# Designing a minibinder for a Leucobacter tail assembly chaperone

Our target is a tail assembly chaperone from Leucobacter.

Target sequence: MTETTRTKSAKKPADHKPANTATVKVKYAGAEFEVPVGAASSARLLRLLEKNAIAAAIERLIGDDGYDRLLDAIEDGFGTDDMEKVAEFLGKALEAAGAKN

Starting binder sequence: DPISPEETNAIVLLLALYDALPEEAFRAVARKYLRRFGGERFLRKFRQFIDEKRAAGADPEEIRKYEEVYEYVKKINEELLREERERN

A model of the two together, with the target as the first chain:
Amino acid sequence: MTETTRTKSAKKPADHKPANTATVKVKYAGAEFEVPVGAASSARLLRLLEKNAIAAAIERLIGDDGYDRLLDAIEDGFGTDDMEKVAEFLGKALEAAGAKN
Amino acid sequence: DPISPEETNAIVLLLALYDALPEEAFRAVARKYLRRFGGERFLRKFRQFIDEKRAAGADPEEIRKYEEVYEYVKKINEELLREERERN
Repeated sequence: MTETTRTKSAKKPADHKPANTATVKVKYAGAEFEVPVGAASSARLLRLLEKNAIAAAIERLIGDDGYDRLLDAIEDGFGTDDMEKVAEFLGKALEAAGAKN
Repeated sequence: DPISPEETNAIVLLLALYDALPEEAFRAVARKYLRRFGGERFLRKFRQFIDEKRAAGADPEEIRKYEEVYEYVKKINEELLREERERN
């Protein structure tokens, strides 16, 4: 018997959670990125998403250098730094990092 | 009637986040976008986005997923409109 239903919401308490940052690896466009576990539960990330601030959201997940690497990988793989690919990465990263305990 | 870059960003972000966020977080994001871009106008642009993708030959499975997200966002908009009327 399993533990009931898995915790589908994977939410953390909304406290100042400084830093126990295990990461998950996400491959996209031929490159690999480390994304903090639990990122989909971040209130600061949600605020950025509500503002439609996709670049800042990704920079929060993988850093400025990581974002530059992502854009380079997208351009190398697809010929342009297409916003739809950037959004696709963000969704895949959050899904991998967050949700499915 | 073209889709603005800001509208496009919002649409593609909702499509990417639908399965990646907890439902309540997704709803919060969608409600912000519906209010910012005009609920009915935003839904029209979302439909236009899907139609353009279908015409460009997008995978039918992807189109089916886009339709699912569209319908959920439409439901959220209907809830918003009801809430606004009942406020008074």

Every structure and binding effect here is a computational prediction, and none has been measured.

## L13E and D19E

We begin with L13E and D19E, and computed binding goes down sharply. In the parent, our starting binder, Leu13 on helix 1 rests against the target's Leu49 and Ile54, while Asp19 only grazes Glu95 and Lys100. The new design has no reliable pose. Putting a charge against two hydrophobic side chains is probably costly, though either replacement could contribute.

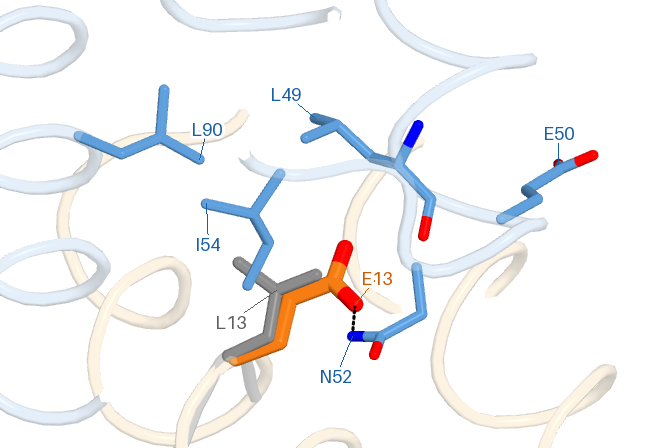
L13E beside target Leu49, Ile54 and Leu90, with the old side chain gray, the new one orange and target residues blue. Here and below, any dashes link polar atoms that lie close in one sampled model; the text goes by what most predictions agree on, which may be fewer bonds.

## L21R and A25E

With L21R and A25E, the design scores far below the parent. Binder position 21, in a loop, trades hydrophobic contact with target Leu49 for contact with Ala40, including a hydrogen bond to its backbone. Glu25 on helix 2 still meets target Leu46. Binder Asn9 gains a contact, but Val12, Ala16 and Val29 each lose one, suggesting that the new bond cannot pay for looser packing.

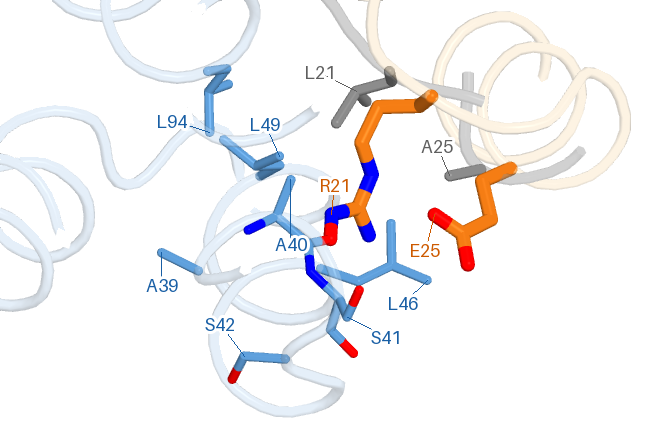
L21R and A25E near target Ala40, Leu46 and Leu49.

## T8Y and L13I

Next come T8Y and L13I, and computed binding goes up. On binder helix 1, Thr8 has no lasting contact, whereas the longer Tyr8 hydrogen-bonds to the target's Asp82 and Glu84. Ile13 keeps target Ile54 and exchanges Leu49 for Ala87, and binder Leu17 picks up Leu90. A donor that reaches those carboxylates plausibly helps, but the replacements arrive together. This design becomes the parent.

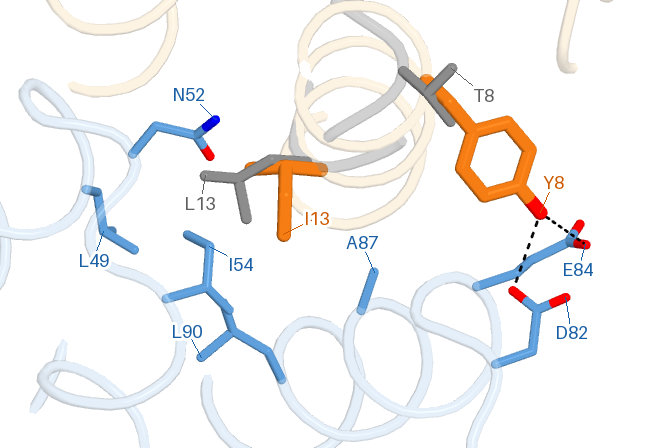
T8Y and L13I with target Asp82, Glu84, Ile54 and Ala87.

## I13L and A25K

The design with I13L and A25K scores above its parent. The binder's restored Leu13 holds target Ile54 but lets go of Ala87, and Lys25 lies against Leu46, as alanine did. Elsewhere, binder Glu6 gains a backbone hydrogen bond with target Asn52, Tyr8 settles against Asp82, and Leu17 loses Leu90. These shifts don't tell us which replacement helps. We carry both forward, along with Tyr8.

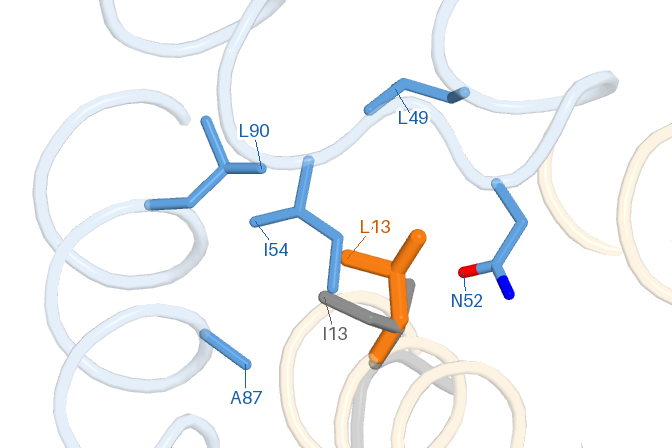
I13L near target Leu49, Ile54 and Ala87.

## N9G and A20I

Now take N9G and A20I: computed binding goes down steeply. In the parent, binder Asn9 sits against target Ile54 and Met83, and Ala20 against Gly91 and Glu95. The new design finds no dependable pose. Glycine removes a side chain and tends to weaken helices, while branched isoleucine may crowd the close approach to Gly91. Either could be responsible.

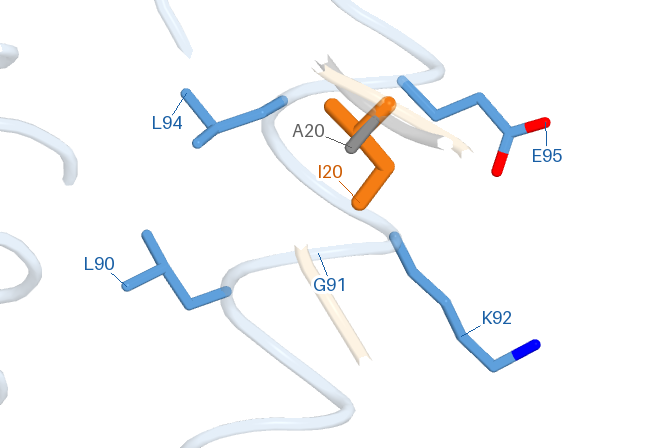
A20I laid onto the parent's pose, near target Gly91, Leu94 and Glu95.

## L13V and L21Q

Pairing L13V with L21Q gives a design that scores far below the parent. Binder Leu13 had been touching target Ile54, with Leu21 just brushing Leu49 and Leu94; now the complex cannot be placed with confidence. Valine is hydrophobic but may be too short here, and glutamine brings a polar group to a greasy surface. We cannot separate the two effects.

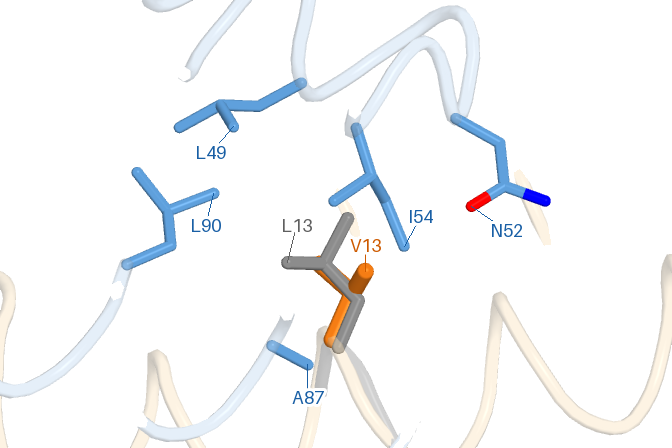
L13V laid onto the parent's pose, near target Leu49, Ile54 and Ala87.

## A28Y and R36L

On helix 2, A28Y and R36L make computed binding go down. The binder's Tyr28 lies against target Leu46 and Glu50 and hydrogen-bonds to Glu50, which alanine hardly reached. Leu36, however, gives up arginine's contact with target Lys51 and its hydrogen bonds to the backbone of Glu50 and Lys51. Leucine has no side-chain donor, and that loss may outweigh what tyrosine adds.

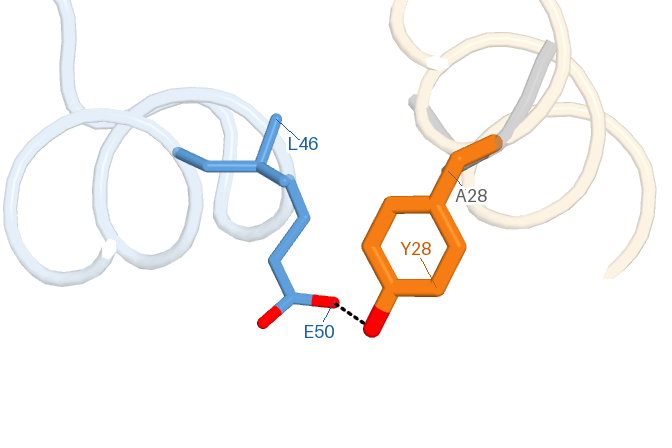
A28Y beside target Leu46 and Glu50.

## A20L and K32E

A20L with K32E scores far below the parent. The contacts alone don't explain it: binder position 20 still meets target Gly91 and Glu95, and position 32 still meets Glu50. Chemistry offers two possibilities. Leucine may be too bulky opposite Gly91, and turning lysine into glutamate places a negative charge next to the target's own.

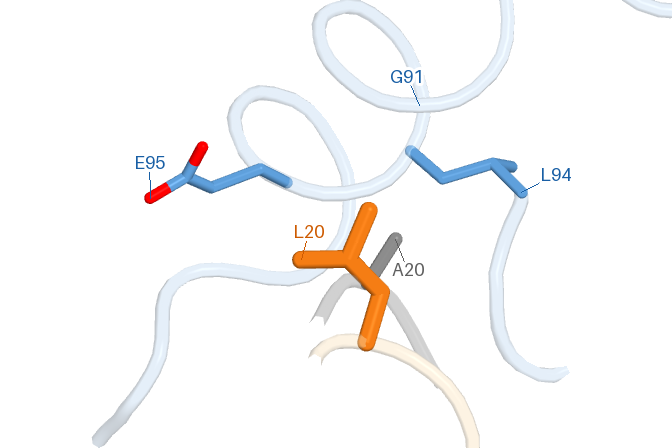
A20L facing target Gly91, Leu94 and Glu95.

## A20N and R36W

With A20N and R36W, computed binding goes down. Binder Asn20 keeps the contacts with target Gly91 and Glu95, while Trp36 loses arginine's hold on Glu50 and Lys51. Both designs that remove Arg36 have now fallen, as have all three that enlarge Ala20. That suggests both residues are useful in this parent, though each has always changed alongside something else.

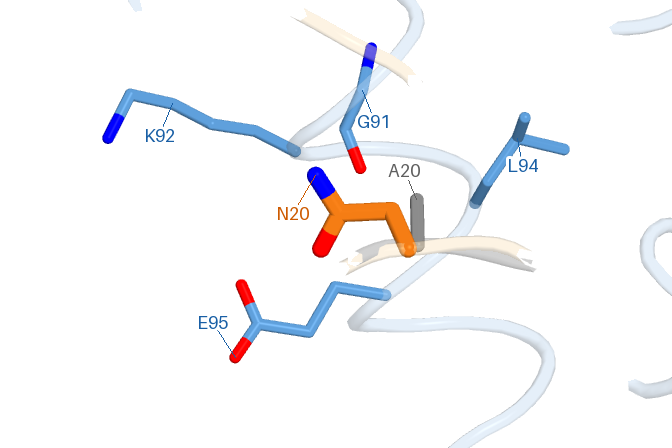
A20N near target Gly91, Leu94 and Glu95.

## K32A and I76T

K32A and I76T leave computed binding about level. Binder Ala32 still touches target Glu50, although Val29 loses its contact there. Position 76, on helix 4, has no stable target contact as either residue. So the positive charge at 32 appears dispensable, even beside a glutamate. We keep the parent.

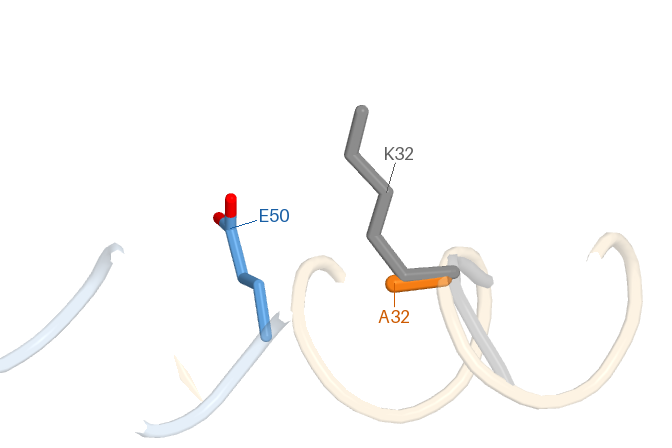
K32A next to target Glu50.

## K32A and Y33L

Combine K32A with Y33L, and the design scores above the parent. Binder Leu33 keeps target Asn52 but loses tyrosine's contact with Glu50 and its hydrogen bond to the Leu49 backbone. Ala32 stays on Glu50, and Val29 again leaves it. On helix 1, binder Tyr8 gains target Met83, and Ala10 gains a backbone hydrogen bond with Asn52.

Since K32A made little difference in the previous design, Y33L is the likelier source of the gain, perhaps because a smaller side chain lets helix 1 settle closer. Both replacements enter the new parent.

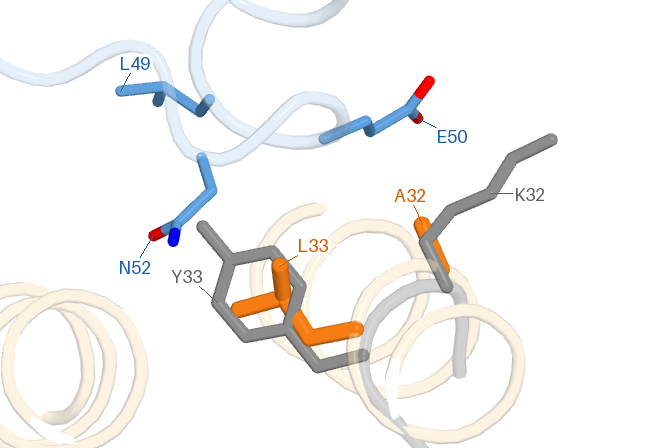
K32A and Y33L with target Leu49, Glu50 and Asn52.

## E6D and A28S

E6D and A28S together score about the same as the parent. Binder Asp6 preserves the backbone hydrogen bond with target Asn52, and Ser28 adds a hydrogen bond to Glu50. Binder Val29 also regains Glu50, and Arg36 bonds to the target's Lys51 backbone. The additions bring no clear benefit, possibly because water competes well for these polar groups. Neither replacement is kept.

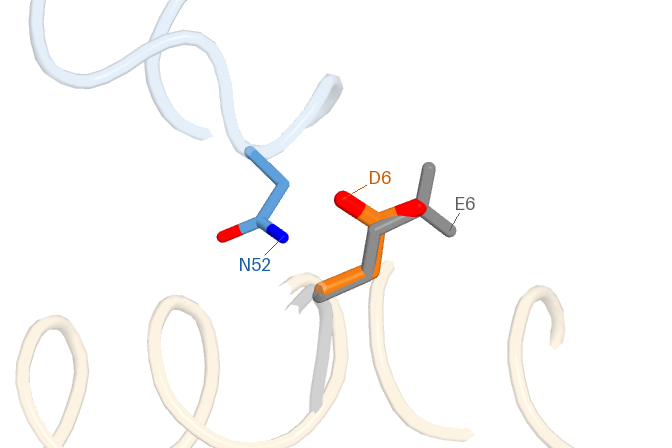
E6D beside target Asn52.

## A10H and A16R

Computed binding goes down a long way with A10H and A16R. In the parent, binder Ala10 makes a backbone hydrogen bond with target Asn52, and Ala16 rests on Ala87. No convincing pose survives the change. Histidine might crowd the Asn52 loop, or arginine's long, charged side chain might fit poorly against the target helix; this pair cannot tell us which.

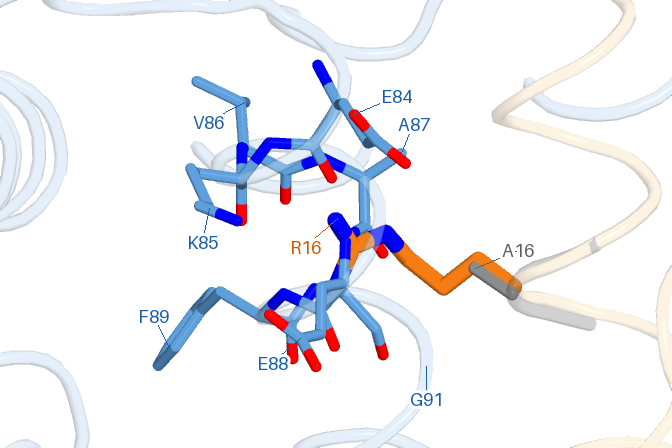
A16R laid onto the parent's pose, near target Glu84, Ala87 and Glu88.

## E6H and K25S

With E6H and K25S, computed binding holds steady. Binder His6 keeps the backbone hydrogen bond with target Asn52, as we might expect when the main chain does the work. Ser25 loses the bond that lysine makes in this parent to the target's Ala40 backbone and only skims Leu46, while binder Ala20 gains Glu95. Lys25 therefore looks replaceable, but the parent stays.

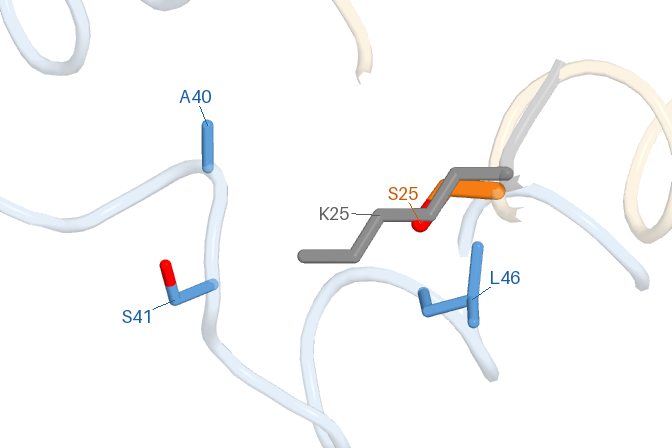
K25S near target Ala40, Ser41 and Leu46.

## E6D and E68K

The E6D and E68K design scores on a par with the parent. Once again, binder position 6 keeps its backbone hydrogen bond with target Asn52. Position 68 on helix 4 makes no persistent target contact before or after, which probably explains why reversing its charge matters so little. We adopt neither.

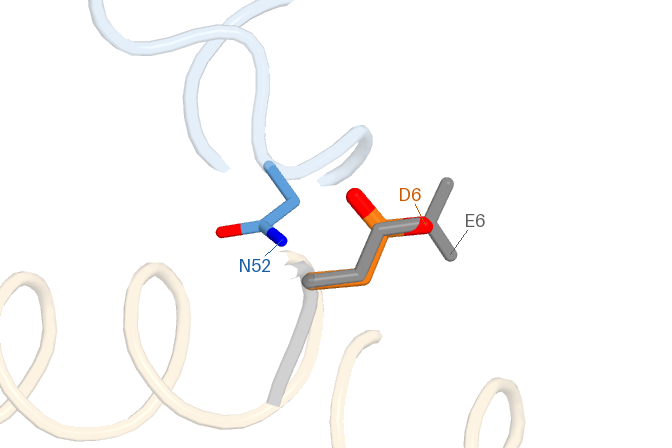
E6D with target Asn52.

## D59S and P60E

D59S and P60E barely move computed binding. These binder positions lie in a loop and at the start of helix 4, and neither engages the target in either design. The binder seems to tolerate changes here without profiting from them, so the parent stands.

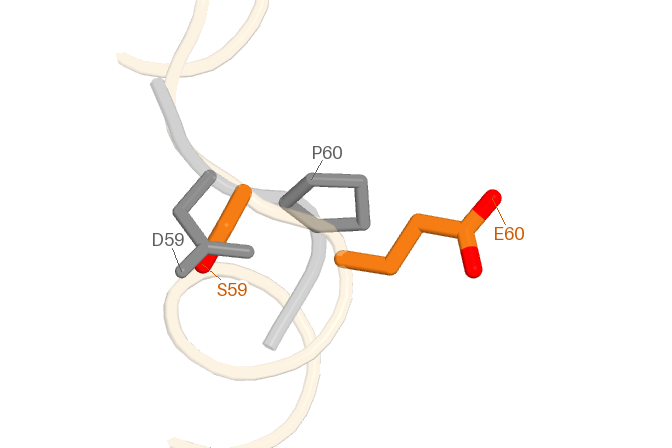
D59S and P60E, with no target residue close enough to be drawn.

## Y8H and V12T

After Y8H and V12T, the design scores roughly where the parent does. Binder Tyr8 had a hydrogen bond to target Asp82 and contact with Met83; His8 instead touches and hydrogen-bonds to Glu84. Thr12, similar in shape to valine, keeps target Glu84 but loses Ala87. This acidic patch apparently accepts either ring as a donor. We stay with the parent.

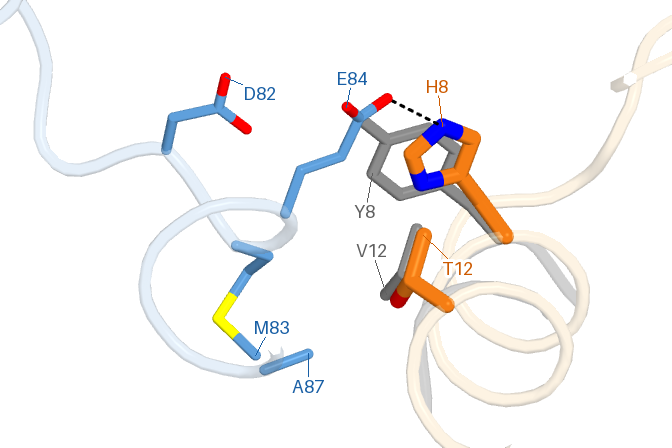
Y8H and V12T with target Asp82, Met83, Glu84 and Ala87.

## A16F and L17I

For A16F and L17I, computed binding is essentially unchanged. Binder Phe16 extends alanine's contact with target Ala87 to Glu84 and Glu88. Ile17 loses target Leu49 and only brushes Leu94. A gain may be offsetting a loss, but we do see that position 16 can hold a large residue, so size alone is unlikely to explain the A16R design. Neither replacement goes forward.

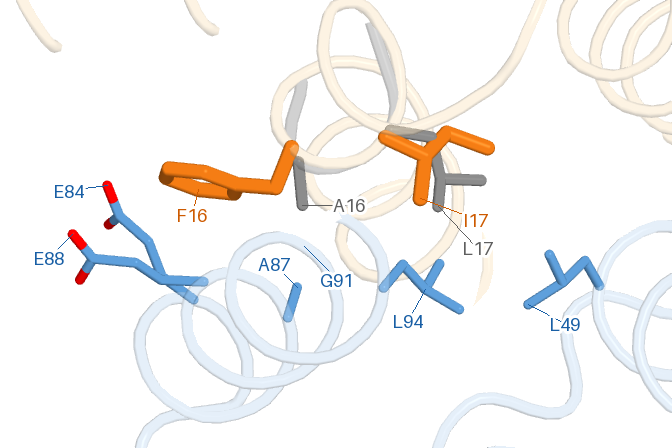
A16F and L17I near target Leu49, Glu84, Ala87, Glu88 and Leu94.

## A16H and L17D

A16H with L17D scores far below the parent. Binder His16 touches target Ala87 and Glu88. Asp17 swaps leucine's packing on target Leu49 for glancing contacts with Leu49, Ala87, Leu90, Gly91 and Leu94, and binder Lys25 loses its bond to the Ala40 backbone. Since a ring was tolerated at 16, the likelier cause is a carboxylate in this nonpolar hollow, although histidine may contribute.

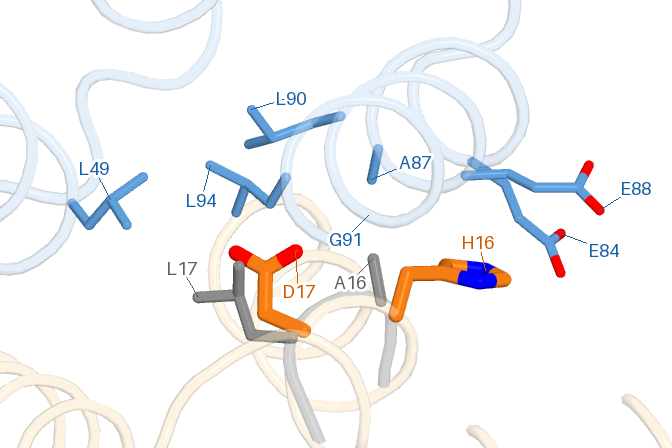
A16H and L17D near target Leu49, Ala87, Glu88, Leu90 and Leu94.

## What this target wants from a binder

The best design is the one made with K32A and Y33L, which also inherits T8Y and A25K. It scores far above the starting binder, and its predicted interface is confident.

Final binder sequence: DPISPEEYNAIVLLLALYDALPEEKFRAVARALLRRFGGERFLRKFRQFIDEKRAAGADPEEIRKYEEVYEYVKKINEELLREERERN

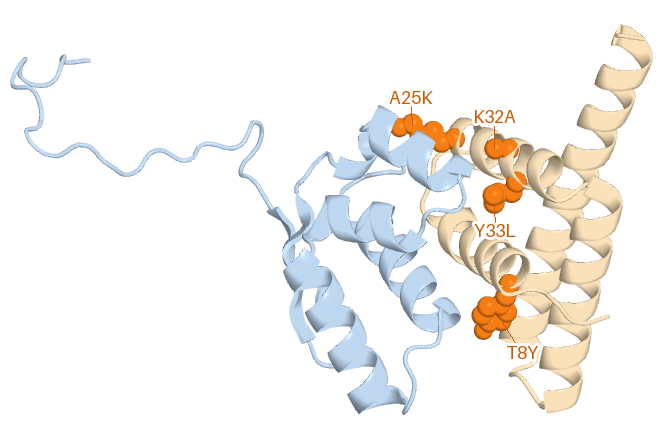
The final complex, with the target pale blue, the binder pale orange and side chains that differ from the start as orange spheres.

Remembering that the replacements all came in pairs, we can say that the predictions favor a hydrophobic center. Binder Leu13, Leu17 and Val29 gather on target Leu49, with Leu13 also covering Ile54. Isoleucine is tolerated at 13 or 17. Small Ala20 suits the approach to target Gly91, and leucine is best retained at binder position 21. Position 16, over target Ala87, accepts alanine or phenylalanine.

Around that center, the predictions favor tyrosine or histidine at binder position 8, donating a hydrogen bond to target Asp82 or Glu84. Binder Asn9 covers target Ile54 and Met83, and Lys53 forms a salt bridge with Glu84. Target Asn52 takes backbone hydrogen bonds with binder positions 6 and 10 and packs against position 33, where leucine appears preferable to tyrosine. Binder positions 6 and 25 are forgiving of some changes, and alanine suffices at 32.

The predictions argue against acidic residues at binder positions 13, 17 and 32, valine at 13, larger residues at 20 and polar ones at 21. They also caution against removing Arg36, although it has no steady contact in the final complex. Extra hydrogen bonds alone do not reliably raise computed binding; this target appears to reward them when the hydrophobic packing stays intact.